The starting design was a 116-residue nanobody, modelled against a cytochrome c domain-containing protein from Notoacmeibacter marinus. All structures and binding effects described here came from computation rather than measurement.

Target sequence: MIDLLARKALAWAIVLFAVSDRAFASDEIDYGQVEIAIAAVGEVTADLDYGEYLAGECVSCHAVDGPKQAQIPAIAGRNREALIRAMVEYRTGFRKNKVMQTVMTTKGNEEIAALAAWYAAKER

Starting nanobody: QVQLVESGGGLVQPRGSLRLSCAASGFTISTLAMSWYRQAPGKEREMVSTIFPSGSRTNYSDSVKGRFTISRDNAKNTVYLHMNSLKPEDTAVYYCNAAFNFNSPWGQGTQVTVSS

Structure prediction before any mutation:
């Protein structure tokens, strides 16, 4: 049990070192806050019908059978946790892309959980 | 307008207690993890405690574990930090935050001063 506490203290130190080359001010969201936000989505029950409804604004770029542009990632069938991580990273500004950041800034945890579940359930 | 307002700070003697509040307006906290941070003069802001949406999952920094208790009241859109057994090293400005998006607010904070 004491080893777990030591590892958590080390994890905090590693997080600080991993983000030491920050060009941005100290009041920006750090990755520890991103991990907390990701975990909070995990506590939300995903609604697949809501996910299908929300996906209506997503599929023009992230088509279920694959995007038509090489720079748009294929997300149908991807791991649900990886989808949650990417969406939270866009929403928090940790992952950079002006279009996806704009899309995700208005999505709450219920929306992210639903979208991730819906896309993860697609074949491909 | 999205806002977090911290309150309940003050001057307190060692081993004393305080209850901090963080009231959110313009957004709902019920599905968010909410955290308390603190920043002492000349130091980096540090995480103190986090509470997850269920209210049953909480984390504490080692320096406050066993002395501080985080709680939430989703009906009041508010998070609390009950601070017991206060020490001079707990002196800091206390902030709450949810890392929701790149525009997530920080409030003005509330000053806690524990006399030495």
């Amino acid at each position: 049990m004491i080893d777990l506490l030591a590892r958590k203290a080390l994890a905090w130190a590693i997080v600080l070192f991993a983000v030491s080359d920050r060009a941005f001010a100290s009041d920006e969201i750090d990755y520890g806050q991103v991990e907390i936000a990701i975990a909070a989505v995990g506590e939300v029950t995903a609604d697949l019908d809501y996910g299908e409804y929300l996906a209506g604004e997503c599929v023009s770029c992230h088509a279920v059978d694959g995007p038509k542009q090489a720079q748009i990632p294929a997300i149908a069938g991807r791991n649900r946790e990886a989808l949650i991580r990417a969406m939270v990273e866009y929403r928090t500004g940790f992952r950079k892309n002006k279009v996806m950041q704009t899309v995700m800034t208005t999505k709450g945890n219920e929306e992210i959980a639903a979208l991730a579940a819906w896309y993860a359930a697609k074949e491909r | 307008q999205v806002q977090l307002v911290e309150s309940g700070g003050g001057l307190v003697q060692p081993r004393g207690s305080l209850r901090l509040s963080c009231a959110a307006s313009g957004f709902t906290i019920s599905t968010l993890a909410m955290s308390w941070y603190r920043q002492a003069p000349g130091k980096e802001r540090e995480m103190v405690s986090t509470i997850f949406p269920s209210g049953s999952r909480t984390n504490y920094s080692d320096s406050v574990k066993g002395r501080f208790t985080i709680s939430r009241d989703n009906a009041k859109n508010t998070v609390y930090l009950h601070m017991n057994s206060l020490k001079p090293e707990d002196t800091a400005v206390y902030y709450c935050n949810a890392a929701f998006n790149f525009n997530s607010p920080w409030g003005q904070g509330t000053q806690v001063t524990v006399s030495s």

Residues are numbered sequentially along each chain, not by an antibody scheme. The nanobody lay along a helical stretch of the target running from Gln33 to Glu43. Its CDR2 loop covered the target's Ile36, Ala39 and Ala40 and hydrogen-bonded to Glu43, while framework Tyr37 and CDR3 Asn97 bonded to Gln33. In CDR1, Thr31 rested against the target's Val44 and Glu110, and CDR3 reached across to Arg91. Each new design was made from the best one so far, called the working design. Edited residues are always the binder's, and the partners they touch are the target's.

The first design changed Thr50 to His and Phe100 to Val. Thr50, in CDR2, had packed against Ile36, and Phe100, in CDR3, had lain on Arg91 and Gly108 with a backbone hydrogen bond to the arginine. The variant was predicted to perform far worse than the working design. No reliable binding arrangement emerged, so crowding at Ile36 and loss of the ring beside Arg91 both remained possible causes.

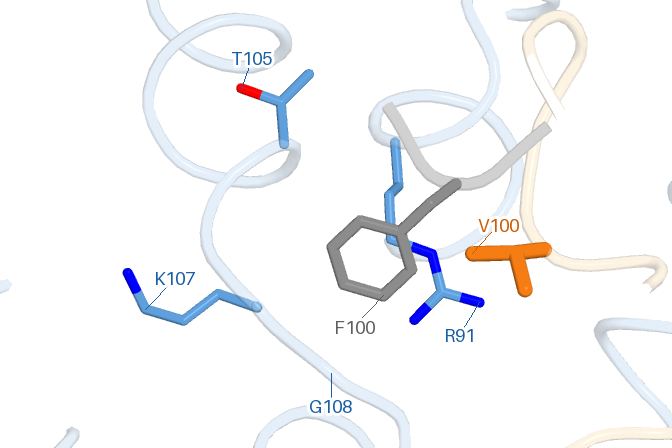
Phe100 to Val near the target's Arg91 and Gly108, with the old side chain in gray, the new one in orange and target residues in blue. Dashes in these pictures mark polar contacts in a single prediction; the text follows the consensus of the predictions, so the two can differ.

Pro53 to Glu and Ser54 to Ala came next, both in CDR2. The proline had rested on Ala40 and Glu43, and the serine had bonded to Glu43 through backbone and side chain. The pair was predicted to be highly detrimental, and the model could not place the nanobody with confidence. Bringing a negative charge toward Glu43 while removing a hydroxyl partner plausibly spoiled the site.

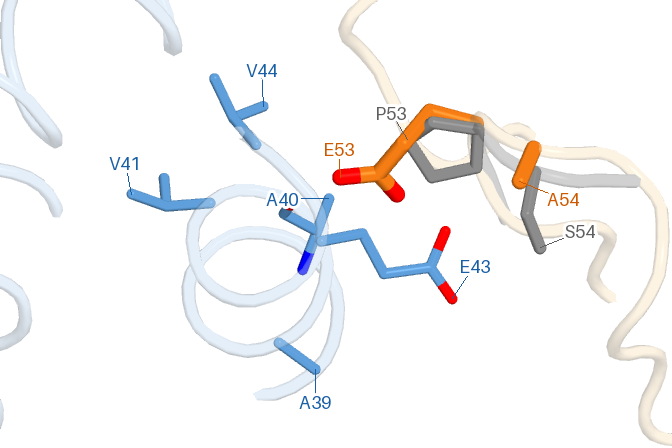
Pro53 to Glu and Ser54 to Ala, overlaid on the earlier pose near the target's Ala40 and Glu43.

Another design combined Ser35 to Asp with Ala99 to Thr. Ser35, in CDR1, had only grazed Ile36, while Ala99, in CDR3, had packed against Ile29 and Gln33. Together the edits shifted predicted binding sharply for the worse, leaving no dependable pose. A carboxylate is costly to bury beside isoleucine, although the branched threonine could equally have been responsible.

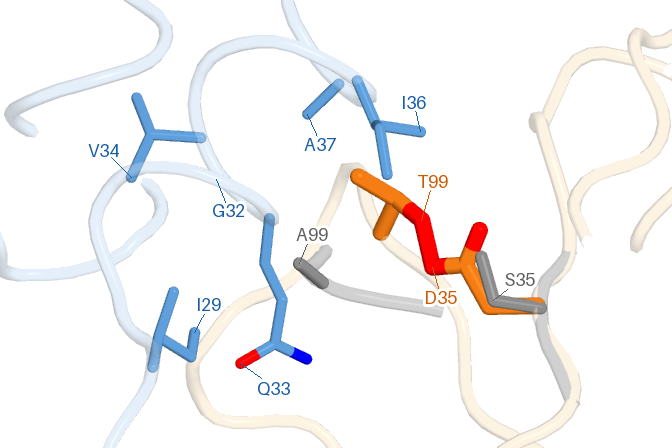
Ser35 to Asp and Ala99 to Thr, overlaid on the earlier pose near the target's Ile29, Gln33 and Ile36.

Ala33 to Val was paired with Phe52 to Leu. The CDR1 alanine had lightly touched Ile36 and Ala40, and the CDR2 phenylalanine had covered Ile36, Ala39 and Ala40. According to the model, the pair likely diminished binding greatly, and the pose became uncertain. Alanines leave a shallow helical surface that suits a flat ring, so leucine may have covered it poorly, or valine may have crowded it.

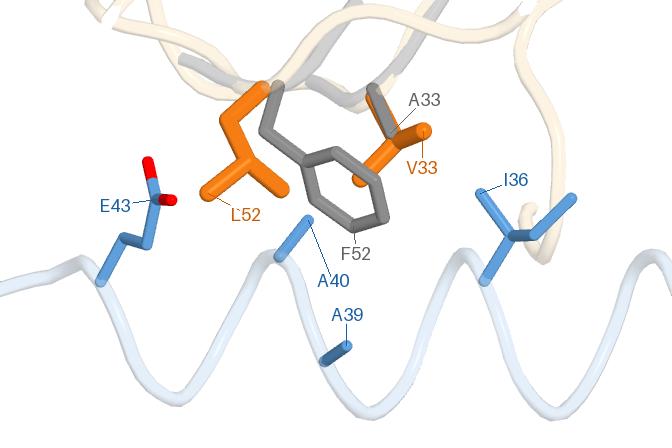
Ala33 to Val and Phe52 to Leu, overlaid on the earlier pose near the target's Ile36, Ala39 and Ala40.

Ser54 to Asn, made alone, replaced the hydroxyl that had bonded to Glu43. Predicted binding was lower. The nanobody moved, and the asparagine kept only the backbone bond, while the binder's Arg57 formed a salt bridge with Glu43. The short hydroxyl apparently met the carboxylate at a geometry the longer amide could not match, and the new charge pair did not compensate.

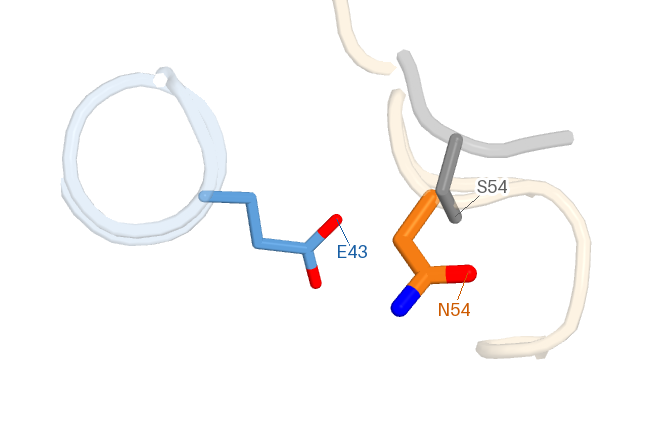
Ser54 to Asn beside the target's Glu43.

Ser35 to Gly removed a side chain that had barely reached Ile36. This variant was predicted to perform far worse than the working design, with no trustworthy pose. So faint a contact did not explain the loss. Glycine may have loosened the strand supporting the binding face.

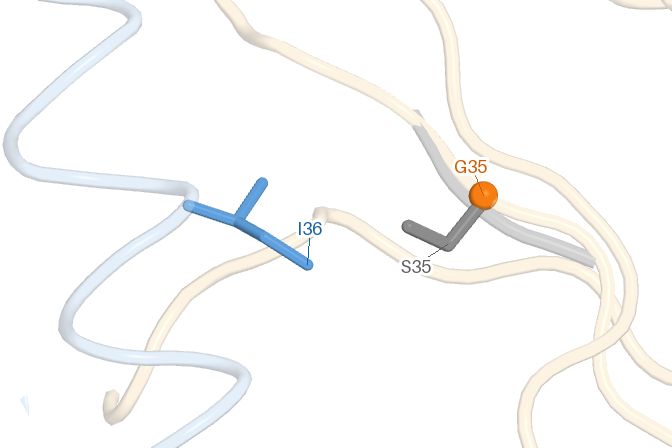
Ser35 to Gly, overlaid on the earlier pose near the target's Ile36.

Ser104 to Asn altered a CDR3 residue that had no consistent contact with the target. The edit was predicted to be beneficial and was carried into the working design. The asparagine only brushed Gln33, too little to account for the gain, so an effect on the loop's shape was possible.

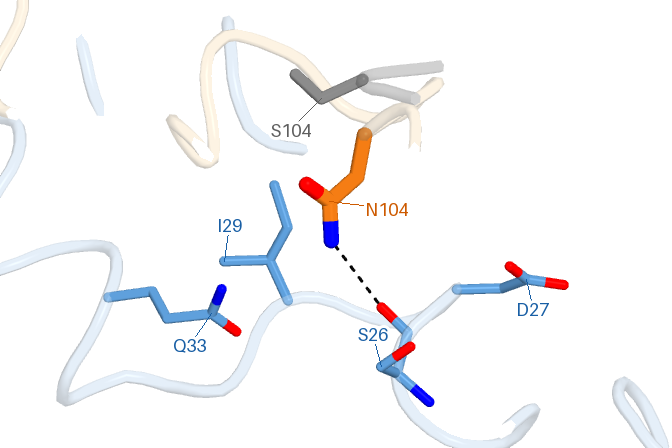
Ser104 to Asn near the target's Ile29 and Gln33, with the old binder overlaid on the new pose.

Ala99 to Pro was then tried where the alanine now made only light contact with Gln33 and Ala37. It left predicted binding about where it was and was not kept. Proline packed against Ile29 and Gln33, and the binder's Asn97 regained its bond to Gln33, but these contacts brought no evident advantage in this loop.

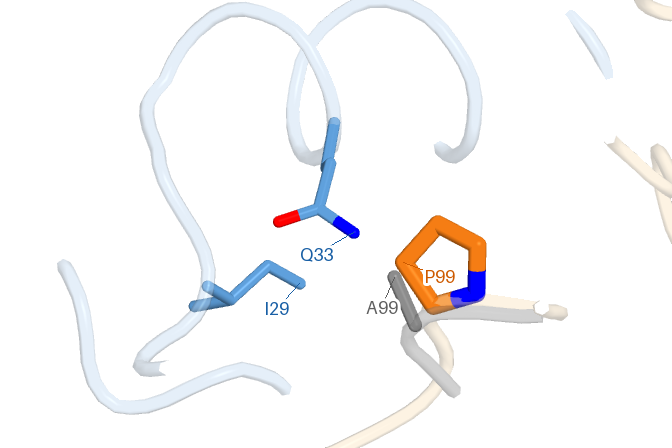
Ala99 to Pro beside the target's Ile29 and Gln33.

Ser35 to Val was combined with Phe100 to His, changing the light contact with Ile36 and the ring lying on Arg91 and Gly108. The model indicated that the pair likely enhanced binding, and both edits were kept. In a shifted pose, histidine packed on Arg91 and hydrogen-bonded to it through its side chain. Val35 had no steady partner, though the binder's Thr50 gained packing on Ile36. Imidazole offers both a flat face and polar nitrogens, which may have suited this site, but valine could also have helped by stiffening its strand.

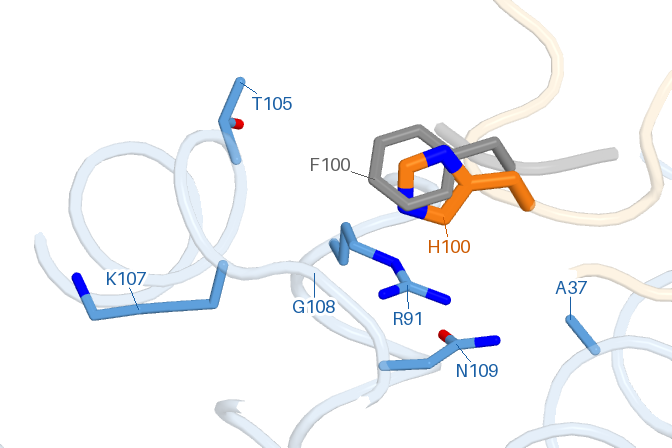
Phe100 to His near the target's Arg91, Thr105 and Gly108.

The next design carried Ser56 to Gly, His100 to Leu and Phe102 to Leu. Ser56, in CDR2, had no regular partner, His100 engaged Arg91, and Phe102, in CDR3, now lay against Ile29, Gln33, Ala37 and Thr92. Predicted binding was much lower. Leu100 held Arg91 only through its backbone, Leu102 touched Thr92 and Gly93, and Gly56 stayed clear of the target. The pose changed, with the binder's Phe52 leaving Ala40 for Glu43 and Arg57 pairing with that glutamate. Losing the imidazole was a plausible cause, though not an isolated one.

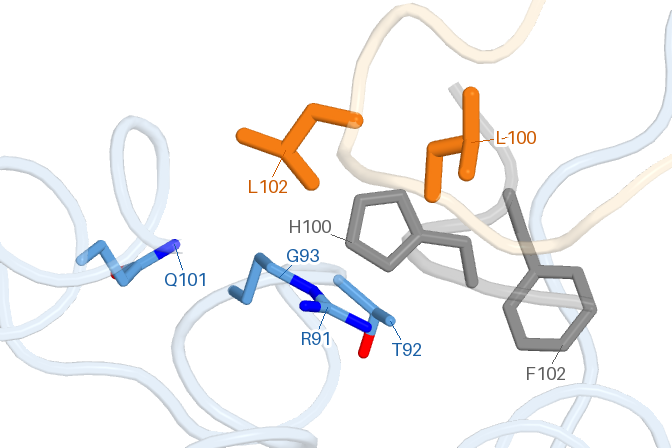
His100 to Leu and Phe102 to Leu near the target's Arg91, Thr92 and Gly93, with the old binder overlaid on the new pose.

Ser54 to Tyr and Ala99 to Tyr put large rings in place of the serine bonded to Glu43 and the alanine, which now packed on Ile36. The variant was predicted to perform far worse than the working design. Tyr54 gave up Glu43 for Val44, and Tyr99 lay on Gln33. The binder's Phe52 and Arg57 met Glu43, but His100 lost Arg91 and Met47 lost Ile36. The added bulk probably pushed the nanobody out of register.

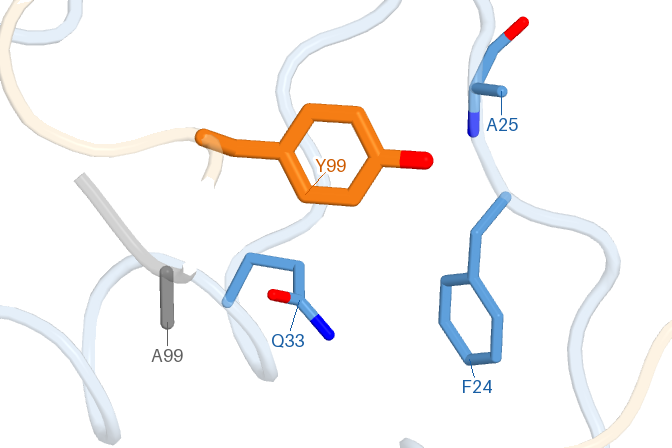
Ala99 to Tyr near the target's Phe24, Ala25 and Gln33, with the old binder overlaid on the new pose.

Ala99 to Pro, Asn101 to Gly and Phe102 to Ser were made together in CDR3. The alanine had packed on Ile36, the asparagine had grazed Arg91 and Thr92, and the phenylalanine had spanned Ile29, Gln33, Ala37 and Thr92. The combination was predicted to be beneficial and became the working design. With the pose adjusted, Pro99 packed on Gln33 and Ile36, and Gly101 lightly touched Ile29, Arg91 and Thr92. Ser102 rested on Thr92 and formed a backbone-to-backbone hydrogen bond with Ile29. A rigid proline followed closely by small residues may have let the main chain settle nearer the target.

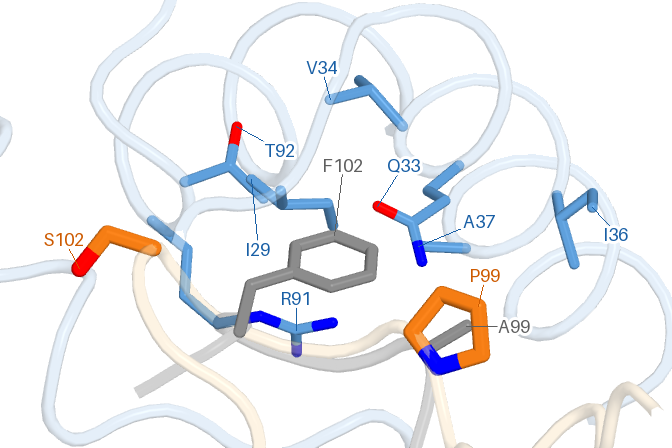
Ala99 to Pro and Phe102 to Ser among the target's Ile29, Gln33, Ile36 and Thr92.

Pro99 to Thr opened the ring that sat on Gln33 and Ile36. It shifted predicted binding strongly in the unfavorable direction. Threonine retained only Ile36, and as the nanobody moved, His100 lost its side-chain hold on Arg91 and Ser102 came off Thr92. These more distant losses suggested that proline had been positioning its neighbors.

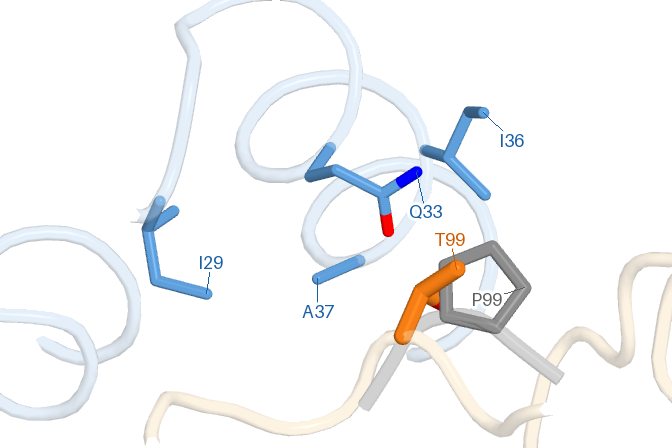
Pro99 to Thr near the target's Gln33 and Ile36.

Ala33 to Ile, Pro99 to Leu and Asn103 to Ser followed. The alanine had lain just within reach of Ile36 and Ala40, the proline on Gln33 and Ile36, and the CDR3 asparagine at the fringe of Asp27 and Glu28. By the model's account, the edits likely weakened binding severely, and no convincing pose was found. Extra bulk against the helix or loss of the proline's constraint could each have contributed.

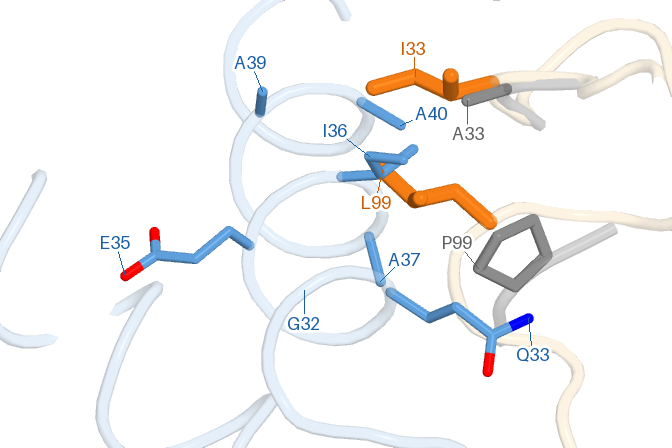
Ala33 to Ile and Pro99 to Leu, overlaid on the earlier pose near the target's Gln33, Ile36 and Ala40.

Pro99 to Ala restored the original residue at the contact with Gln33 and Ile36. Predicted binding was far lower. Alanine touched only Ile36, the pose moved, and both the His100 side-chain bond to Arg91 and the Ser102 packing on Thr92 disappeared. The two residues had been interchangeable in the earlier loop, so proline's value apparently depended on the edits made around it since.

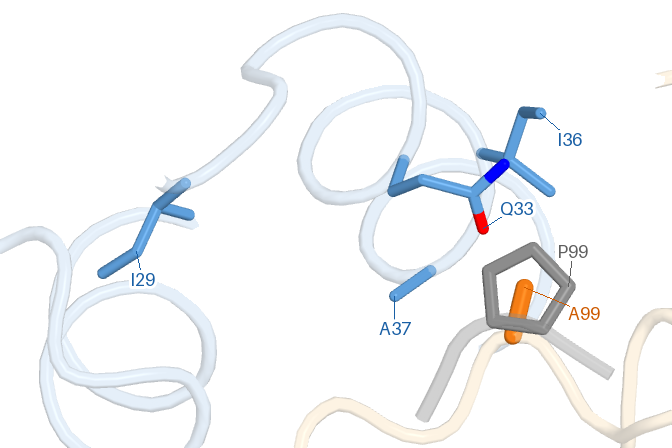
Pro99 to Ala near the target's Gln33 and Ile36.

Gly101 to Gln added a side chain where glycine had skimmed Ile29, Arg91 and Thr92. The variant was predicted to perform on par with the working design and was not adopted. Despite a change in pose, glutamine made similarly faint contacts, extending to Thr105. The position evidently had room, and glycine's flexibility seemed not to be essential.

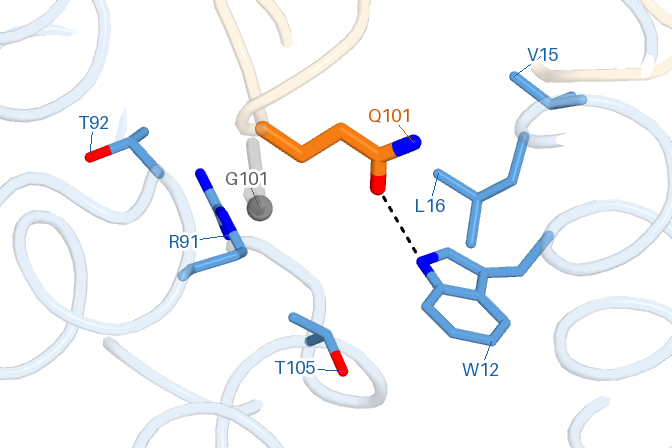
Gly101 to Gln near the target's Arg91, Thr92 and Thr105.

Pro53 to Lys placed a positive charge where proline had packed on Ala40 and Glu43. The edit was predicted to be highly detrimental, and the binding arrangement could not be resolved. Since the earlier design with glutamate here had also fared badly, proline's compact shape and fixed backbone probably mattered more than charge.

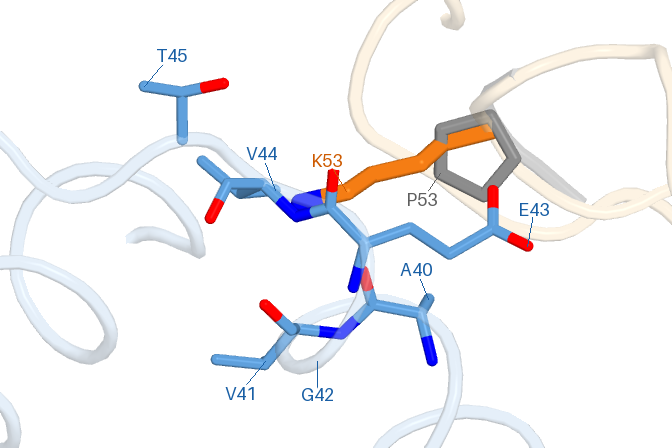
Pro53 to Lys, overlaid on the earlier pose near the target's Ala40, Glu43 and Val44.

Pro53 to Thr was combined with His100 to Asp and Ser102 to Thr. The old residues had engaged Ala40 and Glu43, Arg91, and Ile29 and Thr92, respectively. The edits moved predicted binding steeply downward. In the altered pose, Thr53 hydrogen-bonded to Glu43, but the binder's Ser54 lost its side-chain bond there, and Asn97 replaced Tyr37 as the partner of Gln33. Asp100 made only a backbone bond to Arg91, with no salt bridge, and Thr102 merely brushed Arg91 and Thr105. The new polar groups seemed to exchange bonds while giving up packing.

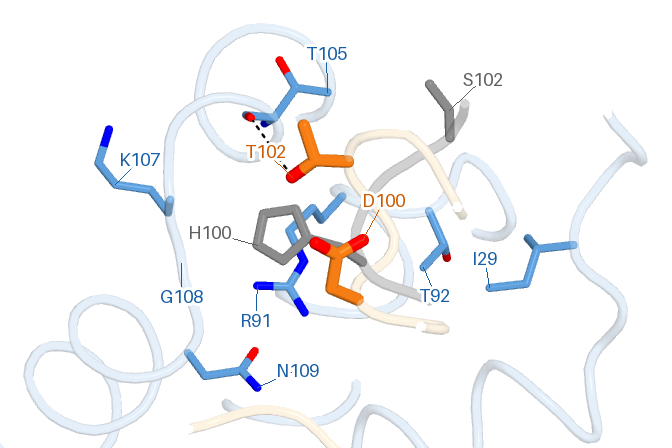
His100 to Asp and Ser102 to Thr near the target's Ile29, Arg91 and Thr92.

The best design overall therefore carried Ser35 to Val, Ala99 to Pro, Phe100 to His, Asn101 to Gly, Phe102 to Ser and Ser104 to Asn. It was predicted to bind far better than the starting nanobody, with a confidently modelled interface.

Final nanobody: QVQLVESGGGLVQPRGSLRLSCAASGFTISTLAMVWYRQAPGKEREMVSTIFPSGSRTNYSDSVKGRFTISRDNAKNTVYLHMNSLKPEDTAVYYCNAPHGSNNPWGQGTQVTVSS

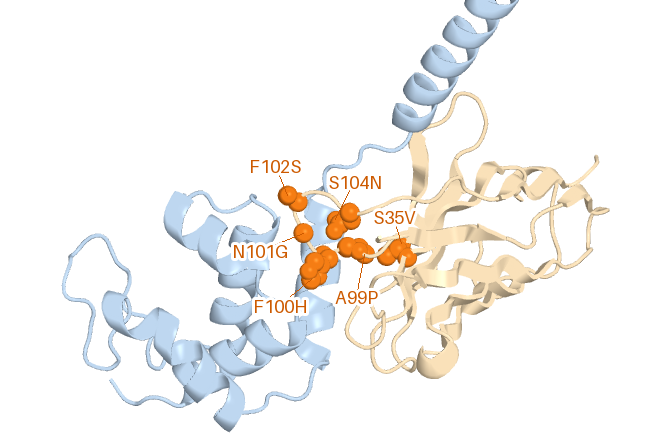
The final complex, with the target in pale blue, the binder in pale orange and side chains that differ from the start as orange spheres.

The predictions favored a close, largely nonpolar fit over the target's Ile36, Ala39 and Ala40, supplied by the binder's Val35, Thr50, Phe52 and Pro53. Polar anchors flanked it: the small hydroxyl of Ser54 at Glu43, Tyr37 at Gln33, and Thr31, never edited, at Asn109 and Glu110. In CDR3 they favored a rigid Pro99 on Gln33 and Ile36, a polar ring at 100 against Arg91, and a small Ser102 whose backbone met Ile29, although the last two were never isolated. Asparagine was preferred to serine at 104, and position 101 accepted glycine or glutamine.

The models disfavored glycine at 35, a longer side chain at 54, and replacing Pro53 or, once the loop was remodelled, Pro99. Designs with added bulk at 33 or 50 also fared poorly, though always alongside other edits. Offering an opposite charge to Glu43 or Arg91 was no substitute for the predicted fit of shape and hydrogen bonds.